Target, a flagellar protein from Bacillaceae: MSAESLVVIMNKMLKLHKSLYELTVKKTDIVKKGDTAALDQLLKDEQAHVAAINKLEQERLAVSKDISTDASLQEIAEANPSEKEELLQIKEDLLGVISEIKVRNELNQQLIHQSLQFINFSKSLVMPQEKEFNYGPPAGKKAKPGQSPGMFNSKA

Starting binder: QSVFEDAIRAAEKLSEQIIRKLRRARDDDDDDDDEDEFAARLVMADILAYLTSAWTSRAVNINL

The site is mostly helical, with nonpolar residues such as Leu39, Leu43, Ile112 and Leu116 beside polar ones such as Lys27, Asn105 and Gln109. The binder meets it mainly through its second helix. All structures and outcomes here are computational predictions, not experimental measurements.

Each step mutates the baseline, the best design so far. Mutated residues are always the binder's, and the partners they touch are the target's.

## Step 1

Q: Binder Arg41 forms a salt bridge with target Asp40, and Trp55 hydrogen-bonds to Asn54. What if we change arginine 41 to leucine and tryptophan 55 to phenylalanine?

A: The design ranks better and becomes the baseline. Leu41 packs against Thr36, Leu39, Asp40 and Leu43, while Phe55 only grazes Val50. Nonpolar packing may outweigh the lost polar bonds, though neither mutation is tested alone.

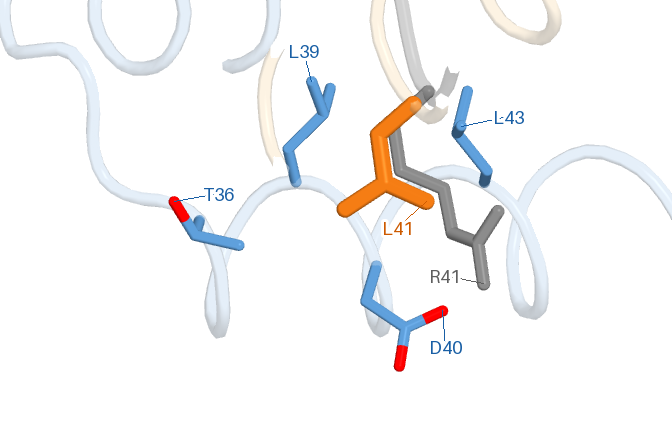
Arginine 41 to leucine near Thr36, Leu39, Asp40 and Leu43, with the old side chain gray, the new orange and target residues blue. These views use one predicted model apiece and draw its polar contacts as dashes; a bond that most other predictions lack is treated as absent in the text.

## Step 2

Q: Leu42 sits among Val31, Ile112, Ser115 and Leu116, and Ala45 rests on Leu43. How do leucine 42 to valine and alanine 45 to serine fare?

A: They rank far worse, with no reliable binding arrangement. Valine may underfill the hollow, or serine may be too polar beside Leu43.

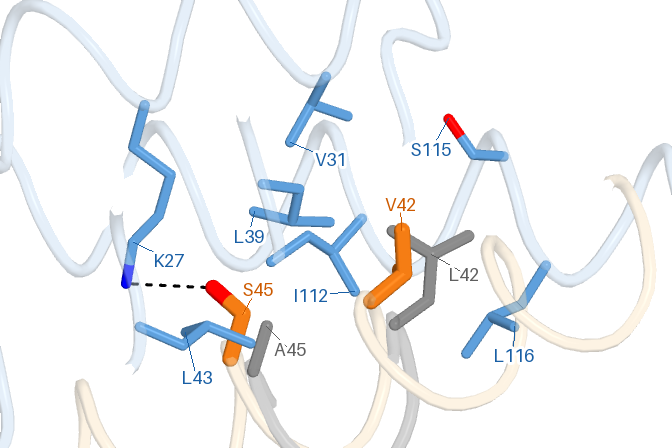
Leucine 42 to valine and alanine 45 to serine, with target Val31, Leu43, Ile112 and Leu116.

## Step 3

Q: Phe4, in the first helix, touches Val50, and Leu41 covers the Leu39 patch. What about phenylalanine 4 to leucine and leucine 41 to tryptophan?

A: Predicted binding is greatly reduced, and the binder's placement becomes uncertain. Tryptophan may be too bulky, but losing the Phe4 ring could also matter.

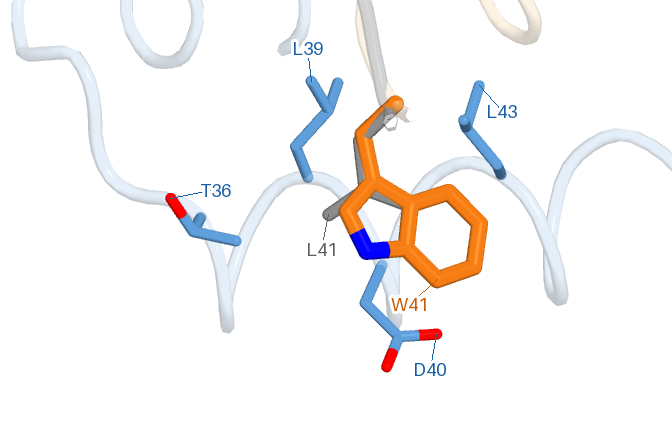
Leucine 41 to tryptophan, with target Thr36, Leu39, Asp40 and Leu43.

## Step 4

Q: Phe38 and Leu41 share Thr36 and Leu39, Asp46 hydrogen-bonds to Gln109 and His113, and Thr52 to Glu46. What follows from phenylalanine 38 to glutamate, leucine 41 to arginine, aspartate 46 to isoleucine and threonine 52 to serine?

A: The variant ranks worse. It docks differently, with Glu38 unengaged, Arg41 brushing Thr36 and Ile46 against Ile112 and Leu116. Ser52 keeps its bond, but the packing and bonds lost elsewhere probably count for more.

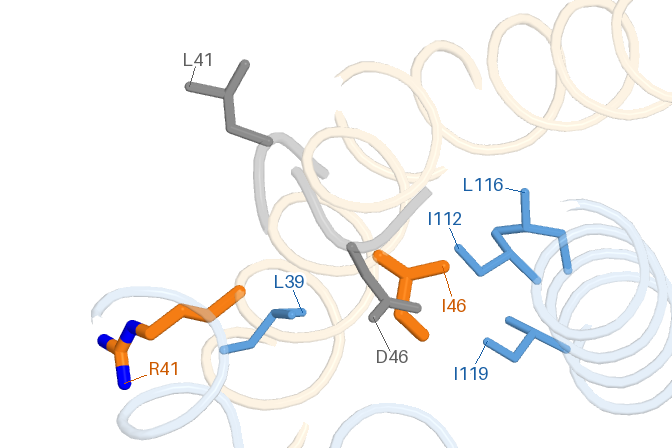
Aspartate 46 to isoleucine and leucine 41 to arginine near target Leu39, Ile112 and Leu116, with the old binder laid onto the new pose.

## Step 5

Q: Asp27, in a loop, has no lasting partner, while Leu41 lies over Leu39 and Leu43. What do aspartate 27 to glutamine and leucine 41 to serine do?

A: Predicted binding is essentially unchanged, and the baseline stays. Gln27 remains free. Ser41 touches Leu39 and hydrogen-bonds to Asp40, perhaps offsetting its lost packing.

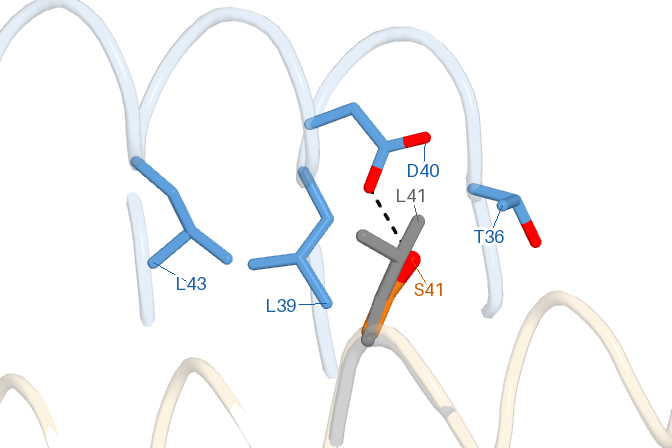
Leucine 41 to serine, with target Leu39, Asp40 and Leu43.

## Step 6

Q: Glu35 touches Ile119, Asp36 pairs with Lys123, and Phe38 and Leu41 cover Thr36 and Leu39. Suppose we change glutamate 35 to alanine, aspartate 36 to glutamate, phenylalanine 38 to arginine and leucine 41 to arginine?

A: The set is computed to be unfavorable. Arg41 regains its Asp40 salt bridge, but the Lys123 bridge goes, Ala35 hardly reaches Ile119 and Arg38 keeps only Gly34. Those losses likely outweigh the gain.

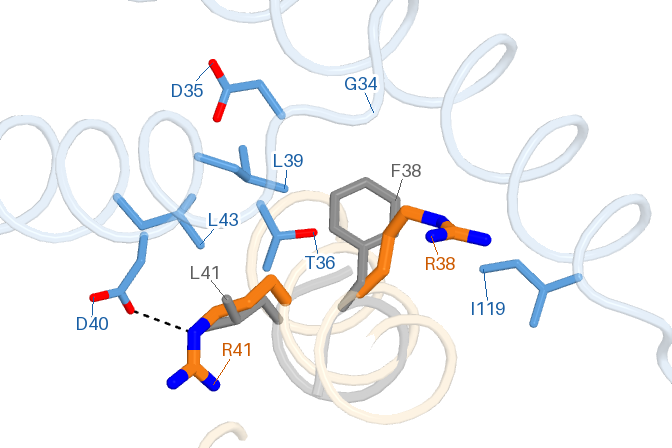
Leucine 41 and phenylalanine 38 to arginine, with target Gly34, Thr36, Leu39 and Asp40.

## Step 7

Q: Asp34 hydrogen-bonds to Thr36, Glu35 touches Ile119, Phe38 covers Gly34 through Thr36 plus Leu39, and Phe55 skims Val50. What about aspartate 34 to glutamate, glutamate 35 to alanine, phenylalanine 38 to arginine and phenylalanine 55 to tryptophan?

A: This design is predicted to bind more weakly. Trp55 meets Asn54, but Glu34 loses its bond, Ala35 has little contact and Arg38 touches only Gly34 and Ile119. Arginine may be a poor substitute for the flat ring.

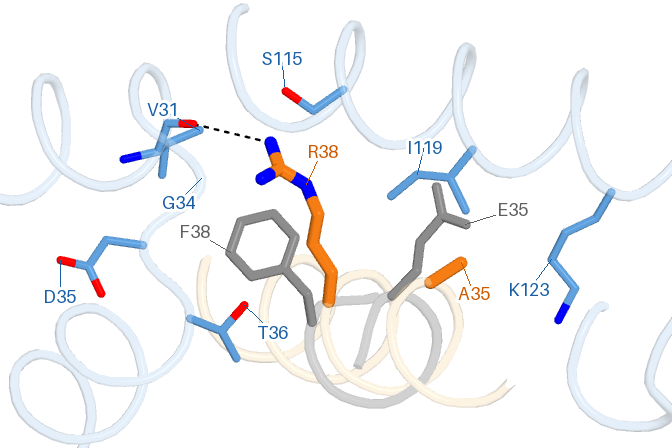
Phenylalanine 38 to arginine and glutamate 35 to alanine, with target Gly34, Thr36 and Ile119.

## Step 8

Q: Asp46 bonds to Gln109 and His113, and Leu48 lies against Leu43, Glu46 and Gln47. How do aspartate 46 to asparagine and leucine 48 to phenylalanine compare?

A: They rank far worse. Phe48 keeps the same partners, whereas Asn46 retains only the backbone bond to Gln109. The missing side-chain bonds are a plausible cause, though the larger ring may contribute.

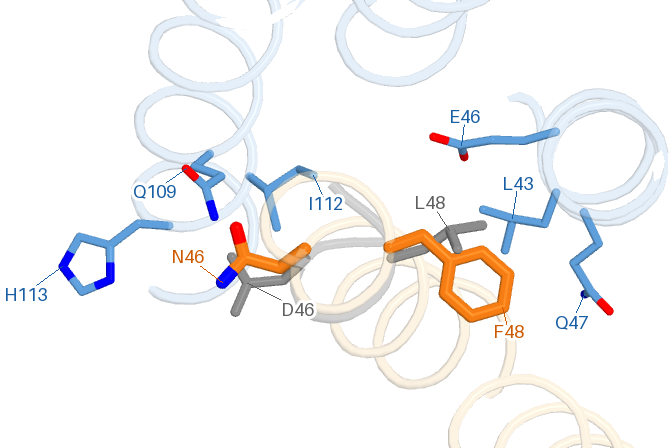
Aspartate 46 to asparagine and leucine 48 to phenylalanine, with target Leu43, Gln47, Gln109 and His113.

## Step 9

Q: Leu41 covers the Leu39 patch, and Asp46 links Gln109 and His113. What happens with leucine 41 to glutamine and aspartate 46 to serine?

A: Predicted binding is reduced. Gln41 hydrogen-bonds to Asp40 but leaves Thr36 and Leu43. Ser46 holds Gln109 but loses His113, which may need the carboxylate's reach.

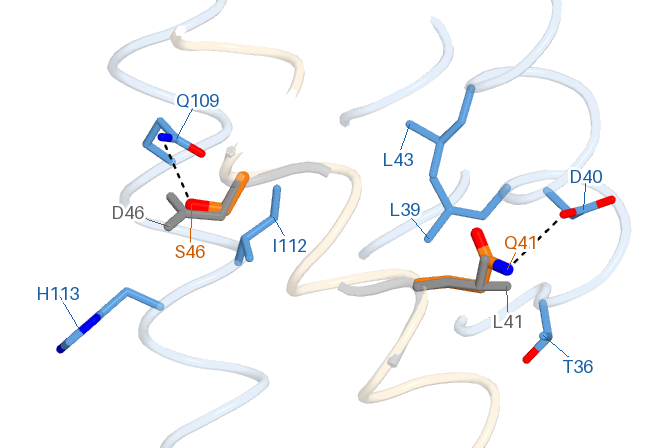
Leucine 41 to glutamine and aspartate 46 to serine, with target Asp40, Gln109 and His113.

## Step 10

Q: With Phe38 on the Gly34 loop and Asp46 bonded to Gln109 and His113, what do phenylalanine 38 to glutamine and aspartate 46 to glutamate bring?

A: The pair is predicted to be very harmful. Gln38 touches only Ile119, and Glu46 only Ile112. Glutamate keeps the charge but seems too long for aspartate's hydrogen bonds.

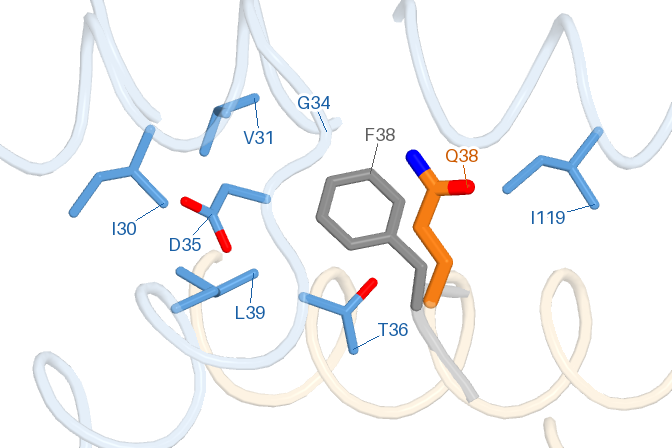
Phenylalanine 38 to glutamine, with target Gly34, Thr36, Leu39 and Ile119.

## Step 11

Q: Loop residue Arg26 lies near Met127 and the like-charged Lys123, Asp34 bonds to Thr36, Ala49 meets Asn105 and Gln109, and Asn61 is free. What about arginine 26 to asparagine, aspartate 34 to asparagine, alanine 49 to serine and asparagine 61 to glutamine?

A: The variant ranks about level, so the baseline stays. Asn26 makes little contact, Asn34 keeps its bond and Gln61 is free. Ser49 adds a hydrogen bond to Lys27, suggesting room for a polar group.

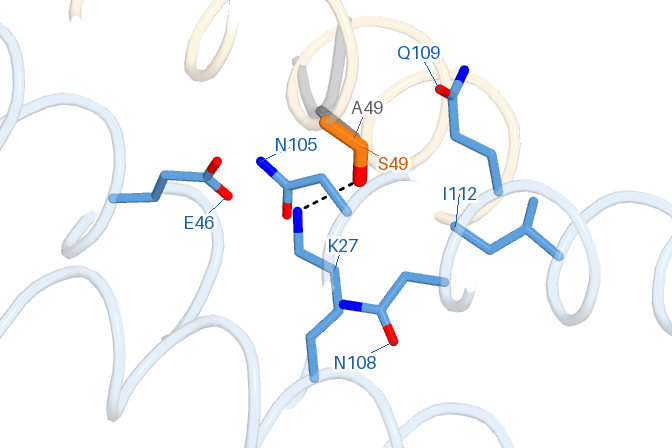
Alanine 49 to serine, with target Lys27, Asn105 and Gln109.

## Step 12

Q: Phe4 touches Val50, Asp32 grazes Lys123, Asp46 bonds to Gln109 and His113, and Ser57 skims Ile98 and Lys102. What if we change phenylalanine 4 to isoleucine, aspartate 32 to asparagine, aspartate 46 to phenylalanine and serine 57 to glycine?

A: The design ranks far worse, and no dependable complex emerges. Phenylalanine cannot make aspartate's side-chain bonds and glycine may loosen the helix, but the causes cannot be separated.

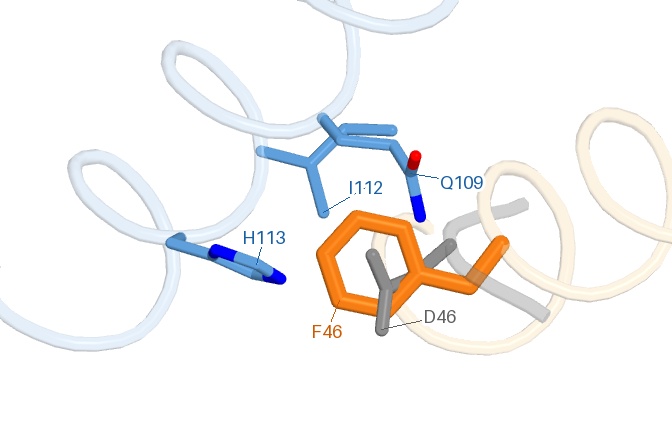
Aspartate 46 to phenylalanine near target Gln109, Ile112 and His113, laid onto the baseline's pose.

## Step 13

Q: Leu42 nestles by Val31, Ile112 and Leu116, and Leu48 by Leu43. How do leucine 42 to isoleucine and leucine 48 to isoleucine fare?

A: Predicted binding is sharply reduced, with no trustworthy placement. Size is conserved, so branching near the backbone may spoil the fit or the helix.

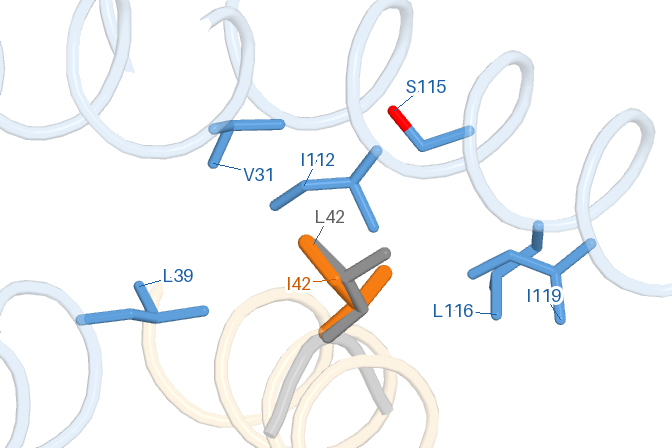
Leucine 42 to isoleucine, with target Val31, Ile112, Ser115 and Leu116.

## Step 14

Q: Asp27 is free, Phe38 covers the Gly34 loop, Thr56 touches His17, and Val60 meets Leu94, Leu95 and Ile98. What comes of aspartate 27 to glutamate, phenylalanine 38 to proline, threonine 56 to serine and valine 60 to alanine?

A: Together they are computed to be unfavorable. The binder shifts, with Pro38 on Phe152, Ser56 on Ile98, Glu27 still free and Ala60 scarcely engaged. Smaller side chains probably cost packing, and proline may distort the helix.

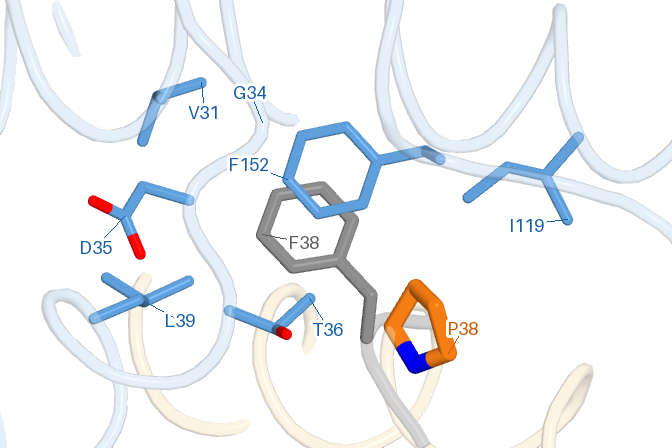
Phenylalanine 38 to proline, with target Gly34, Leu39 and Phe152.

## Step 15

Q: Ala25 brushes Met127, and Leu42 occupies the hollow by Val31 and Ile112. What about alanine 25 to phenylalanine and leucine 42 to lysine?

A: The variant ranks far worse and cannot be placed with confidence. A charge in this largely nonpolar hollow is the likelier cause, though Phe25 may contribute.

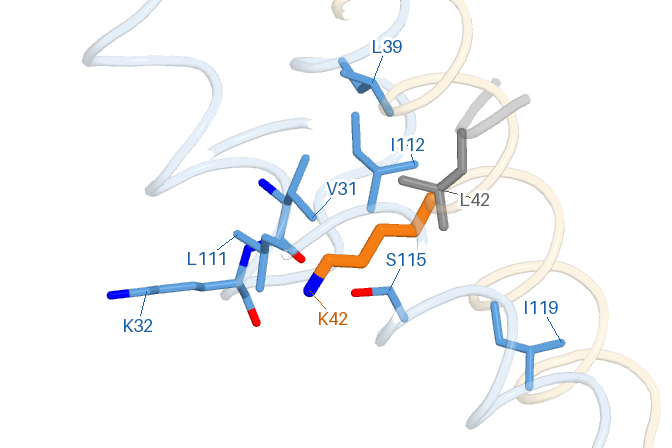
Leucine 42 to lysine near target Val31, Ile112 and Ser115, laid onto the baseline's pose.

## Step 16

Q: Glu5 has no lasting partner, Met44 touches Leu43, Ala49 meets Asn105 and Gln109, and Thr56 touches His17. What follows from glutamate 5 to leucine, methionine 44 to phenylalanine, alanine 49 to aspartate and threonine 56 to leucine?

A: This design is predicted to bind more tightly and becomes the baseline. Leu5 reaches Val50 and Asn54, Phe44 adds Gln47, and Leu56 moves onto Ile101. Asp49 forms a salt bridge with Lys27, despite nearby target Glu46. Added packing and charge pairing may both help.

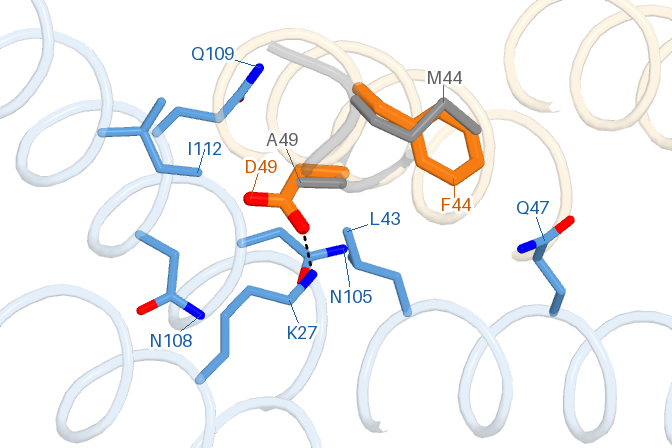
Alanine 49 to aspartate and methionine 44 to phenylalanine, with target Lys27, Leu43, Gln47 and Asn105.

## Step 17

Q: Glu12 rests on Gln47, and Val60 on Leu95 and Ile98. What do glutamate 12 to arginine and valine 60 to isoleucine do?

A: Predicted binding is improved, and both are kept. Arg12 hydrogen-bonds to Gln47 and packs against Lys44, while Ile60 now meets Met13, Ile53 and Glu57. Binder Asn63 also bonds to target Glu57 and Arg60. The longer side chains may seat both helices better.

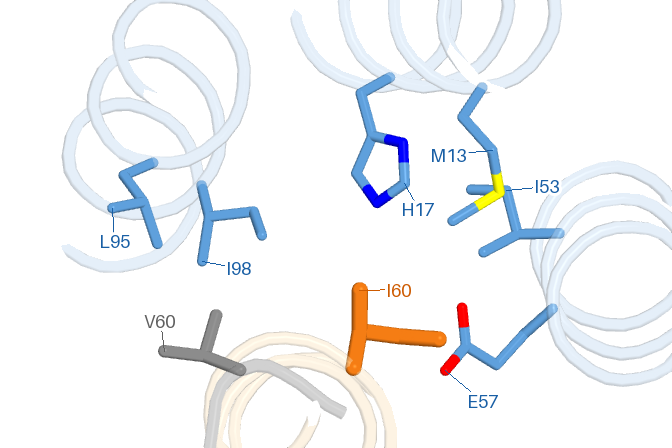
Valine 60 to isoleucine, with target Met13, Ile53, Glu57 and Leu95.

## What the target wants

The best design carries the mutations of steps 1, 16 and 17 and ranks far better than the start, with a confidently modelled interface.

Final binder: QSVFLDAIRAARKLSEQIIRKLRRARDDDDDDDDEDEFAALLVFADILDYLTSAFLSRAININL

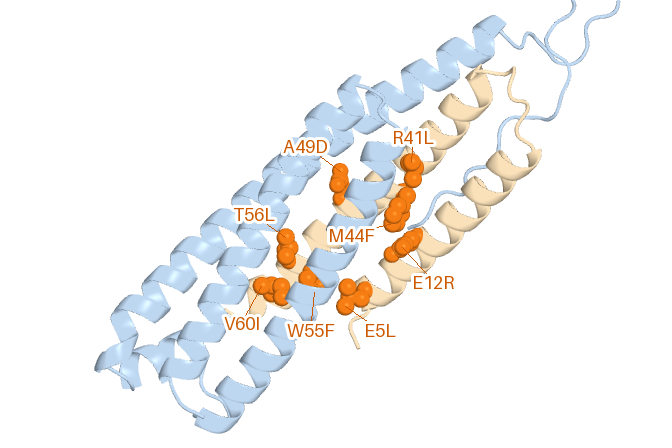
The final complex, with the target pale blue, the binder pale orange and side chains that differ from the start as orange spheres.

The predictions favor keeping three binder residues: Phe38 over the target's Gly34 loop and Leu39, Leu42 among Val31, Ile112 and Leu116, and Asp46 bonded to Gln109 and His113. Every variant replacing one ranks worse, although always alongside other mutations.

Around this core they favor nonpolar side chains at binder positions 5, 44, 56 and 60, aspartate at 49 facing target Lys27, and arginine at 12 facing target Gln47. Position 41 suits leucine and appears to tolerate serine.

They disfavor polar residues or proline at 38, a charge or branching near the backbone at 42, and even close relatives of aspartate at 46. Tryptophan at 41 and replacements for Leu48 also appear only in designs that rank far worse.